# Minibinder replacements against a Thermodesulfovibrio nucleotidyltransferase domain

This site posed a problem of mixed chemistry. Aromatic and aliphatic side chains on the target's helices lay beside charged groups and a loop with exposed backbone, so a binder had to cover a greasy surface while satisfying the polar atoms around it. The target was a nucleotidyltransferase domain-containing protein from Thermodesulfovibrio, and the binder had 65 residues. Nothing here was made or assayed; all structures and binding effects were computed predictions.

Target sequence: MQNIIEELKKALKDEKIPNLAAAYLFGSATTGKLRQDSDIDIAILPVPGISKDEVLILISHVEDIIAKKLSKSGIKKDISIINMVDRFTSILLLFSVVSQGILIYDSERFRPYRIEFQNMILREYYDFVPYYLSEMRKRYKHA

Starting binder: QRISDLDFSPYVDSEEGYKEVDRLAALLVNNVDEISEEEVRSFLSKFSSPLKHHIIQFKRLLKAQ

A model of the two together, with the target as the first chain:
């Protein structure tokens, strides 16, 4: 798996992906204990100001690059790509990406933006957690 | 800010699936150690990847308390 991580980094770096600020590998692929039926989990951070249509094109482009690399490496796994700025992407998920994920693409131009985004996610997570725990315990305690 | 994280409905496309996830959330809140992370991943294998990662982080958060 470590060799595939470096191959993914190279594949993404060799492509010109102007709307991509960063990408992370996360989930079970980062632990070295990859199950046969596990997806390859990718999180992308688009550049600021990108339209919804441009994000869809970006997702398709990144998926294609990764799928081609996996195929050449003989890896038969589905690819799951999440948009880190989508309004429905949970803060808990984002925390797992920035705190435990592997950075596999990092645009030099947008590196300050990515660092600021990561810091914002960490701050938001820790501010939200007491409220989230209280609400989830209230909802499910005694169930 | 992220009140939507309290609602599993964006992640699940059936009433039956929602009830299954709802039961898992209840199990985690009431006894986080009864089910392991590996067992949670197996239970959620038929659901979306975002839901799986959300619930795993939720379990870790409960454990840290």
């Amino acid at each position: 798996m470590q060799n595939i991580i470096e191959e993914l980094k190279k594949a993404l770096k060799d492509e010109k992906i102007p709307n991509l600020a960063a990408a992370y590998l996360f989930g079970s692929a980062t632990t070295g204990k990859l199950r046969q039926d596990s997806d390859i989990d990718i999180a992308i951070l688009p550049v600021p100001g990108i339209s919804k249509d441009e994000v869809l094109i970006l997702i398709s482009h990144v998926e294609d690059i990764i799928a081609k690399k996996l195929s050449k490496s003989g890896i038969k796994k589905d690819i799951s790509i999440i948009n880190m700025v989508d309004r429905f992407t949970s803060i808990l998920l984002l925390f797992s990406v920035v705190s435990q994920g592997i950075l596999i693409y990092d645009s030099e131009r947008f590196r300050p933006y990515r660092i600021e985004f990561q810091n914002m996610i960490l701050r938001e997570y820790y501010d939200f957690v007491p409220y989230y725990l209280s609400e989830m315990r209230k909802r499910y305690k005694h169930a | 800010q992220r009140i939507s994280d309290l609602d599993f409905s964006p992640y699940v496309d059936s009433e039956e699936g929602y009830k299954e996830v709802d039961r898992l959330a209840a199990l985690l809140v009431n006894n986080v150690d009864e089910i392991s992370e590996e067992e949670v991943r197996s239970f959620l294998s038929k659901f979306s990847s975002p839901l799986k990662h959300h619930i795993i982080q939720f379990k870790r958060l409960l454990k840290a308390q």

The binder met the target through its N-terminal loop and its first and third helices. Each variant was compared with the parent, meaning the best design up to that point, which was initially the starting binder. All replacements were in the binder.

## Y11F

For the Y11F variant, predicted binding persisted essentially unchanged. Y11, in the binder's N-terminal loop, had hydrogen-bonded to the backbone of target F88. Phenylalanine, which lacks the hydroxyl, only grazed F88, suggesting that the bond contributed little. The parent was retained.

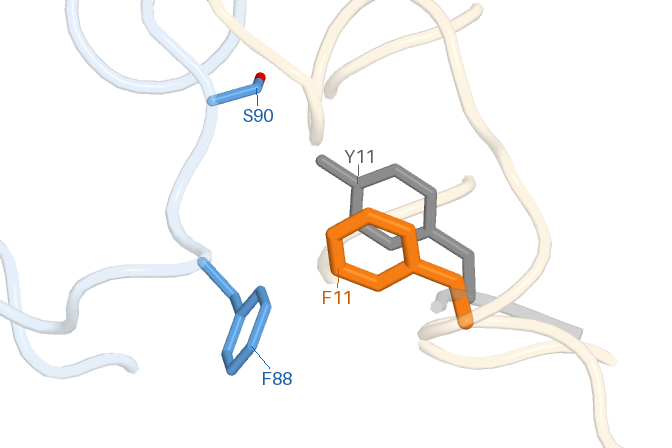
Y11F near target F88 and S90, with the old side chain in gray, the new one in orange and target residues in blue. The close-ups each come from a single predicted structure, whose polar contacts are dashed; a bond that most other predictions lack is treated as absent in the text.

## L6F

With L6F, binding was expected to stay level with the parent. Loop residue L6 had rested against target Y131, Y132, E135 and M136, with its backbone hydrogen-bonded to R139. Phenylalanine preserved all this and also reached target F128, but binder F8 left target M136. The patch seemed to accept a larger hydrophobe without rewarding it, and leucine stayed.

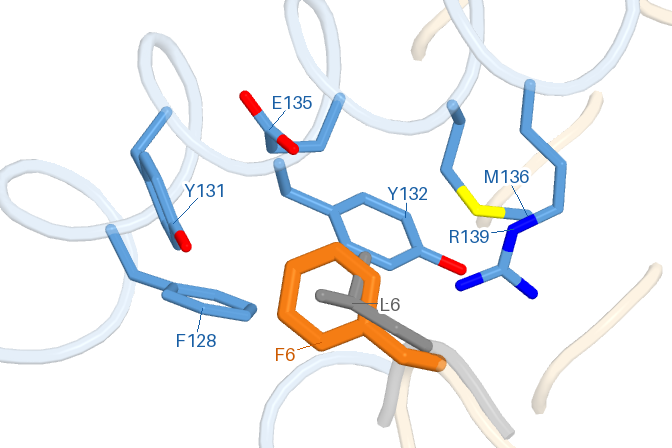
L6F among target F128, Y131, Y132, E135, M136 and R139.

## N30L+L62I

For the binder carrying N30L+L62I, predicted association was strongly disfavored relative to the parent. No reliable bound arrangement emerged. N30, on the first helix, had hydrogen-bonded to the backbone of target Y140, which a leucine side chain cannot do. L62, on the third helix, had only brushed target L133 and R137, and β-branched isoleucine generally suits helices less well. Either replacement could have been responsible, and neither was kept.

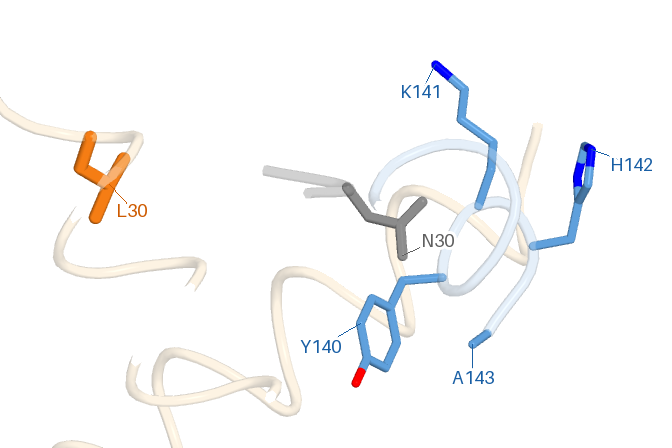
N30L beside target Y140, K141, H142 and A143, with the variant superimposed on the parent's pose.

## L62E

When L62E was introduced, the predicted verdict was severe impairment. The binder could no longer be placed with confidence, even though the nearby target R137 might have seemed a good partner for glutamate. The faint contacts of L62 did not explain so large an effect. Perhaps leucine supported the binder's own fold, and it was retained.

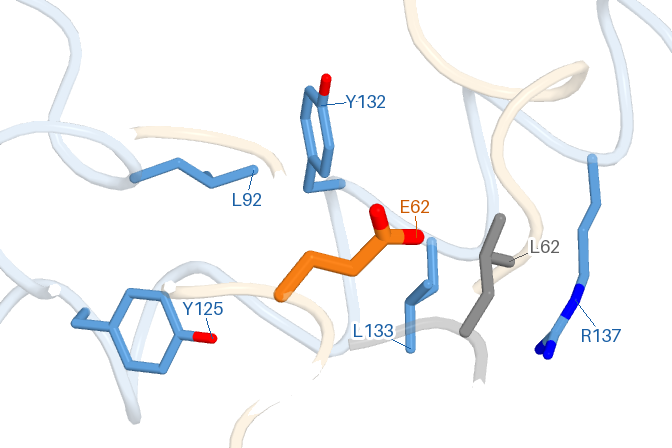
L62E near target L92, Y125, Y132, L133 and R137, with the variant overlaid on the parent's pose.

## D22Y+L62D

D22Y+L62D pushed predicted binding sharply downward, again leaving the complex uncertain. D22, on the first helix, had lain against target Y140 and hydrogen-bonded to it, and tyrosine replaced that small carboxylate with a bulky ring. Since an acid at position 62 had already been damaging alone, L62D may have sufficed, leaving the effect of D22Y unknown. The parent stood.

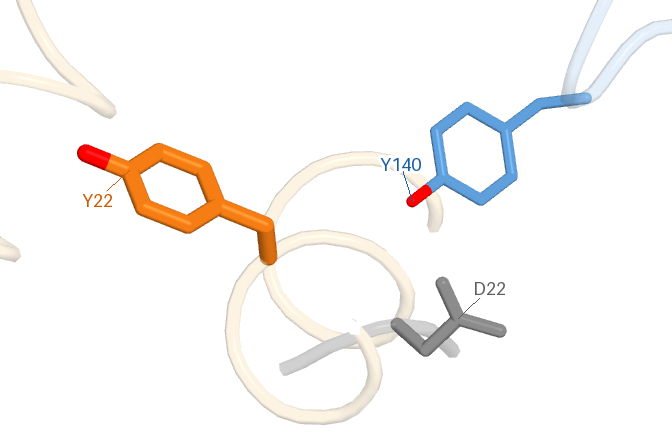
D22Y beside target Y140, with the variant placed on the parent's pose.

## F58W

For the F58W variant, binding probably deteriorated a great deal. F58, on the third helix, had sat against target Y132 and M136. Tryptophan additionally touched target L92 and Y140, but binder H54 stopped packing against target S90, and binder S49 lost its hydrogen bond to target S80. The larger ring may have displaced the helix despite its extra contacts. It was discarded.

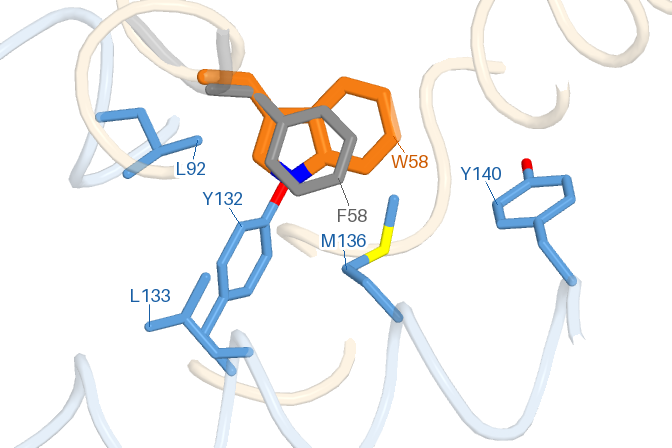
F58W among target L92, Y132, L133, M136 and Y140.

## D5E+A25L

With D5E+A25L, binding was expected to increase relative to the parent. In the loop, E5 did what D5 had done, contacting target S90, F128 and Y132 and hydrogen-bonding to the backbone of I91. On the first helix, A25 had touched only target Y140, whereas L25 also reached M136. Binder F58 gained contact with target L92 as well. Fuller hydrophobic coverage by leucine was a plausible explanation, but the replacements were not separated. This variant became the parent.

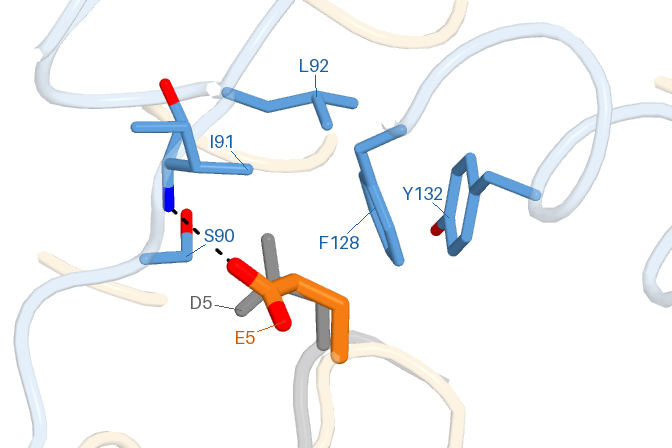
D5E beside target S90, I91, L92, F128 and Y132.

## E5T

For the binder carrying E5T, predicted association was favored over the parent. Threonine gave up the hydrogen bond to the backbone of target I91 and only skimmed S90, F128 and Y132. Meanwhile, binder R2 settled against target S90, and binder H54 against target Y132. A small neutral residue may have let these neighbors approach, or avoided the cost of partly burying a carboxylate. T5 joined L25 in the new parent.

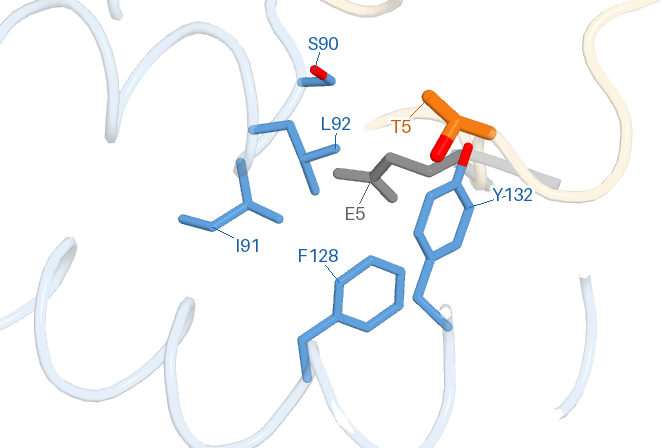
E5T near target S90, I91, L92, F128 and Y132.

## N30Q+Q57H

When N30Q+Q57H was introduced, the predicted verdict was heavy impairment. In this parent, N30 hydrogen-bonded to the backbone of target Y140 and H142, but the longer Q30 merely grazed A143. Q57, on the third helix, had bridged target Q100 and Y125 with hydrogen bonds. H57 kept the bond to Y125 and lay against L92 and F95, but lost Q100. Both amides seemed well matched to their partners, though their shares of the loss were unresolved. The parent was retained.

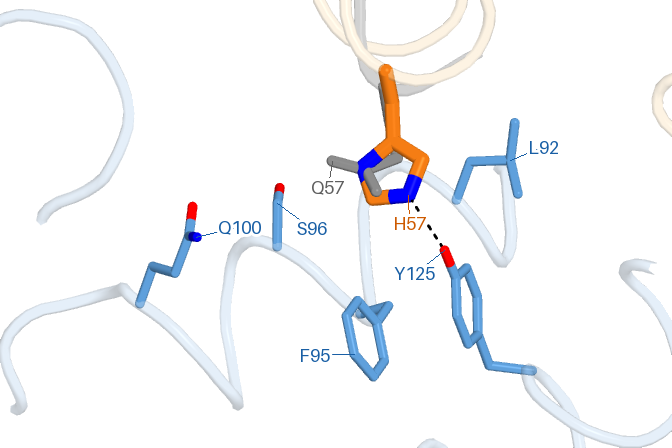
Q57H among target L92, F95, S96, Q100 and Y125.

## L61F

L61F drove predicted binding steeply downward. L61, late in the third helix, had nestled against target V129 and L133. Phenylalanine kept these contacts and added L92, yet binder L6 lost target Y131 and E135, and binder Y18 lost its hydrogen bond to target R139. As at position 58, added bulk appeared to disturb the fit elsewhere, and leucine stayed.

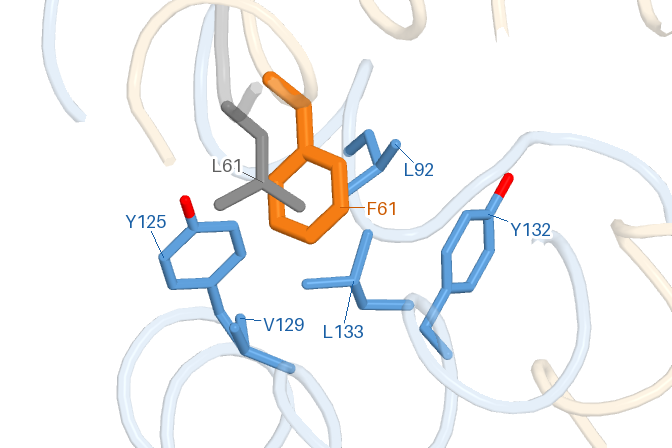
L61F among target L92, Y125, V129, Y132 and L133.

## P10Y+V29L

For the P10Y+V29L variant, binding probably deteriorated substantially. In the loop, Y10 leaned on target F88, which proline had hardly touched, while binder Y11 stopped packing there. On the first helix, V29 had fitted against target M136, R137, Y140 and K141, but L29 retained only M136 and Y140. A poorer shape at position 29 or the loss of proline's rigidity could have been the cause. Neither replacement was adopted.

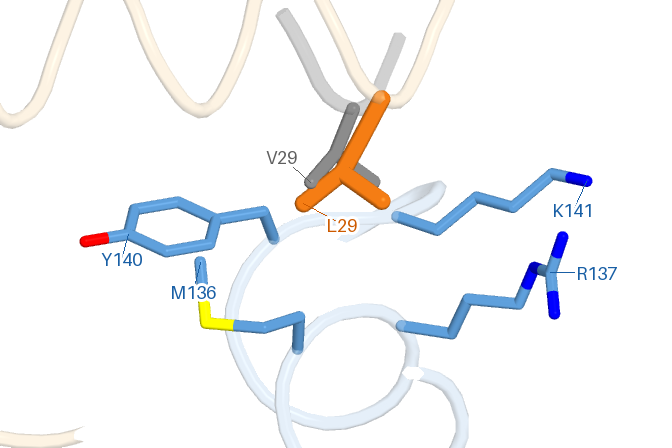
V29L beside target M136, R137, Y140 and K141.

## T5D+F58L

With T5D+F58L, binding was expected to decrease relative to the parent. Unlike the loosely placed threonine, D5 hydrogen-bonded to the backbone of target I91 and L92. L58 kept target Y132 but lost the contacts that phenylalanine had made with L92 and M136, and binder I3 came away from target R87. The returning acid, the smaller hydrophobe or both may have outweighed the new hydrogen bonds. The parent stood.

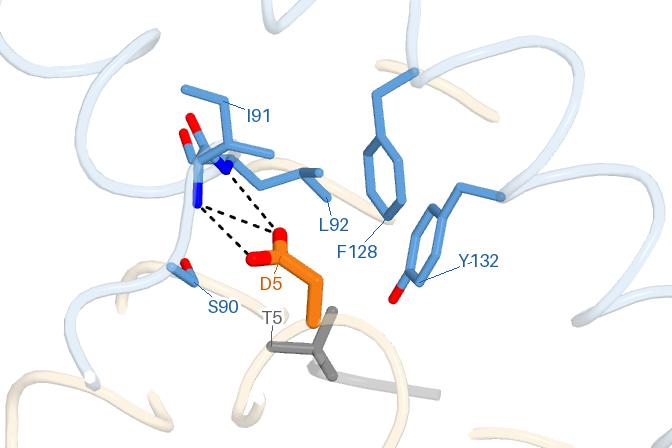
T5D beside target S90, I91, L92, F128 and Y132.

## N30L

For the binder carrying N30L alone, predicted association was strongly disfavored relative to the parent. No dependable complex was obtained. Leucine is close to asparagine in size but cannot replace its hydrogen bonds to the backbone of target Y140 and H142, so polarity was probably what mattered. N30L could therefore have accounted for the earlier N30L+L62I result without any contribution from isoleucine. Asparagine stayed.

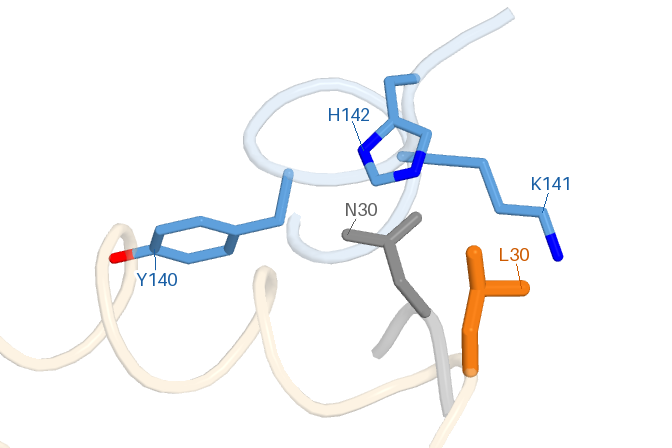
N30L near target Y140, K141 and H142, with the variant superimposed on the parent's pose.

## R2V+A26L

When R2V+A26L was introduced, the predicted verdict was major impairment. R2 had formed a salt bridge with target E124 and lain along S90 and L94. V2 made no lasting contact, and the adjacent I3 lost its hold on target R87 and F88. On the first helix, L26 added target H142 to alanine's contact with Y140. Release of the binder's N-terminus was a plausible cause, although crowding by L26 was not excluded. Neither was carried forward.

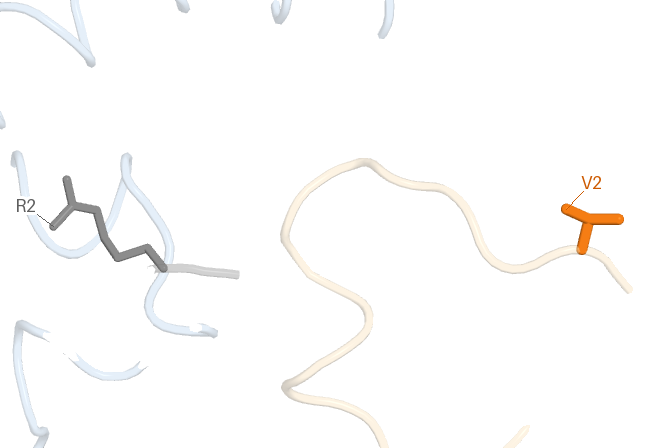
R2V, with the parent overlaid on the variant's pose and no target residue near enough to be drawn.

## L6A+R41K

L6A+R41K pushed predicted binding downward. Of the target residues that L6 had contacted, alanine kept only M136, losing Y131, Y132, E135 and the hydrogen bond to R139. Binder R41, on the second helix, had only skirted target G27 and S28, and lysine remained similarly peripheral. Uncovering the aromatic patch seemed the likelier cause, though it was not isolated. The parent was retained.

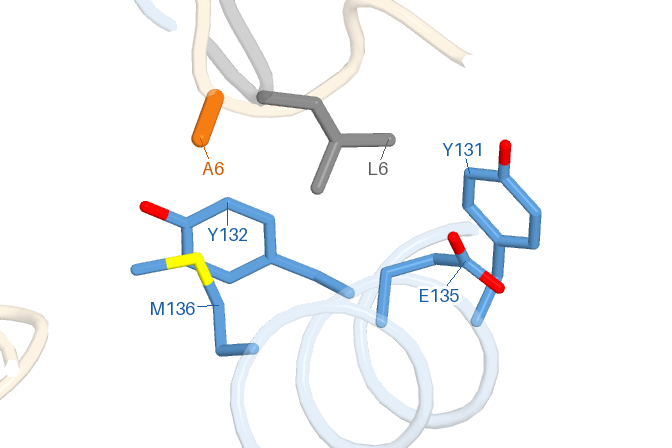
L6A near target Y131, Y132, E135 and M136.

## Y11M

For the Y11M variant, binding probably remained about the same. In this parent, Y11 both rested on target F88 and hydrogen-bonded to its backbone, and methionine preserved only the packing. Together with Y11F, this suggested that neither the hydroxyl nor the ring was essential. Tyrosine stayed.

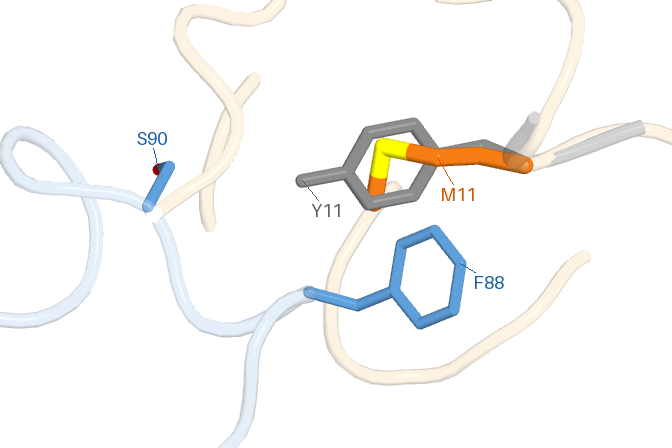
Y11M beside target F88 and S90.

## V29A

With V29A, binding was expected to fall far below that of the parent. Alanine touched only target Y140, giving up M136, R137 and K141, and binder F58 lost target L92. Valine's branched shape apparently filled a recess that alanine left open and that leucine had also covered incompletely. The replacement was dropped.

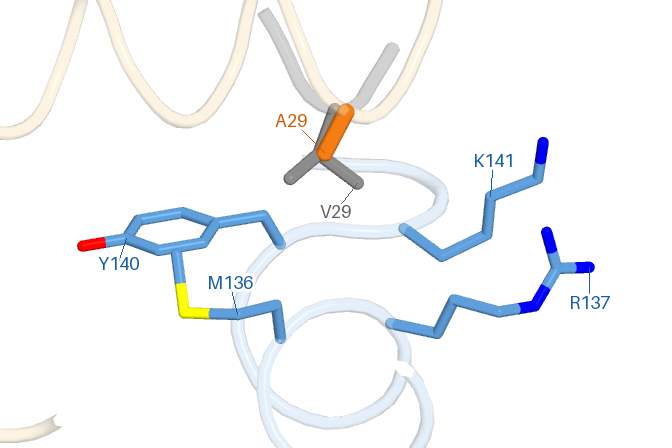
V29A near target M136, R137, Y140 and K141.

## Resulting design

The best design overall came from the E5T step and differed from the starting binder by D5T+A25L. Its predicted binding was far better than that of the start, and its interface was modelled with confidence.

Final binder: QRISTLDFSPYVDSEEGYKEVDRLLALLVNNVDEISEEEVRSFLSKFSSPLKHHIIQFKRLLKAQ

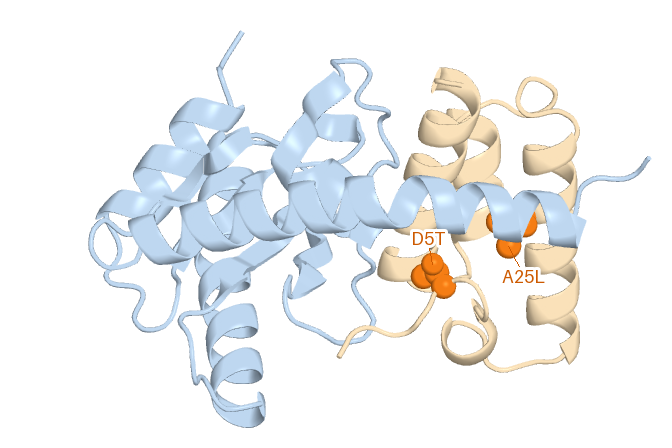
The whole final complex, with the target in pale blue, the binder in pale orange and the side chains that differ from the start as orange spheres.

## What the target favored

The predictions favored closely fitted hydrophobes over the target surface formed by L92, V129, Y132, L133, M136 and Y140. In the binder, this meant valine at 29, phenylalanine at 58 and leucine at 61, with leucine at 25 supported as part of a pair. Position 6 accepted leucine or phenylalanine, and position 11 accepted tyrosine, phenylalanine or methionine.

Among polar positions, the clearest preference was for binder N30 against the backbone of target Y140 and H142. The best design also paired binder R2 with target E124, binder Q57 with target Q100 and Y125, and binder D22 with target R139 and Y140, although these positions were changed only in combinations. At position 5, small neutral threonine was preferred to glutamate.

The predictions argued against larger rings at 58 or 61, alanine at 29, leucine at 30 and an acid at 62. Extra contacts alone were a poor guide, since a replacement could touch more of the target and still lower predicted binding.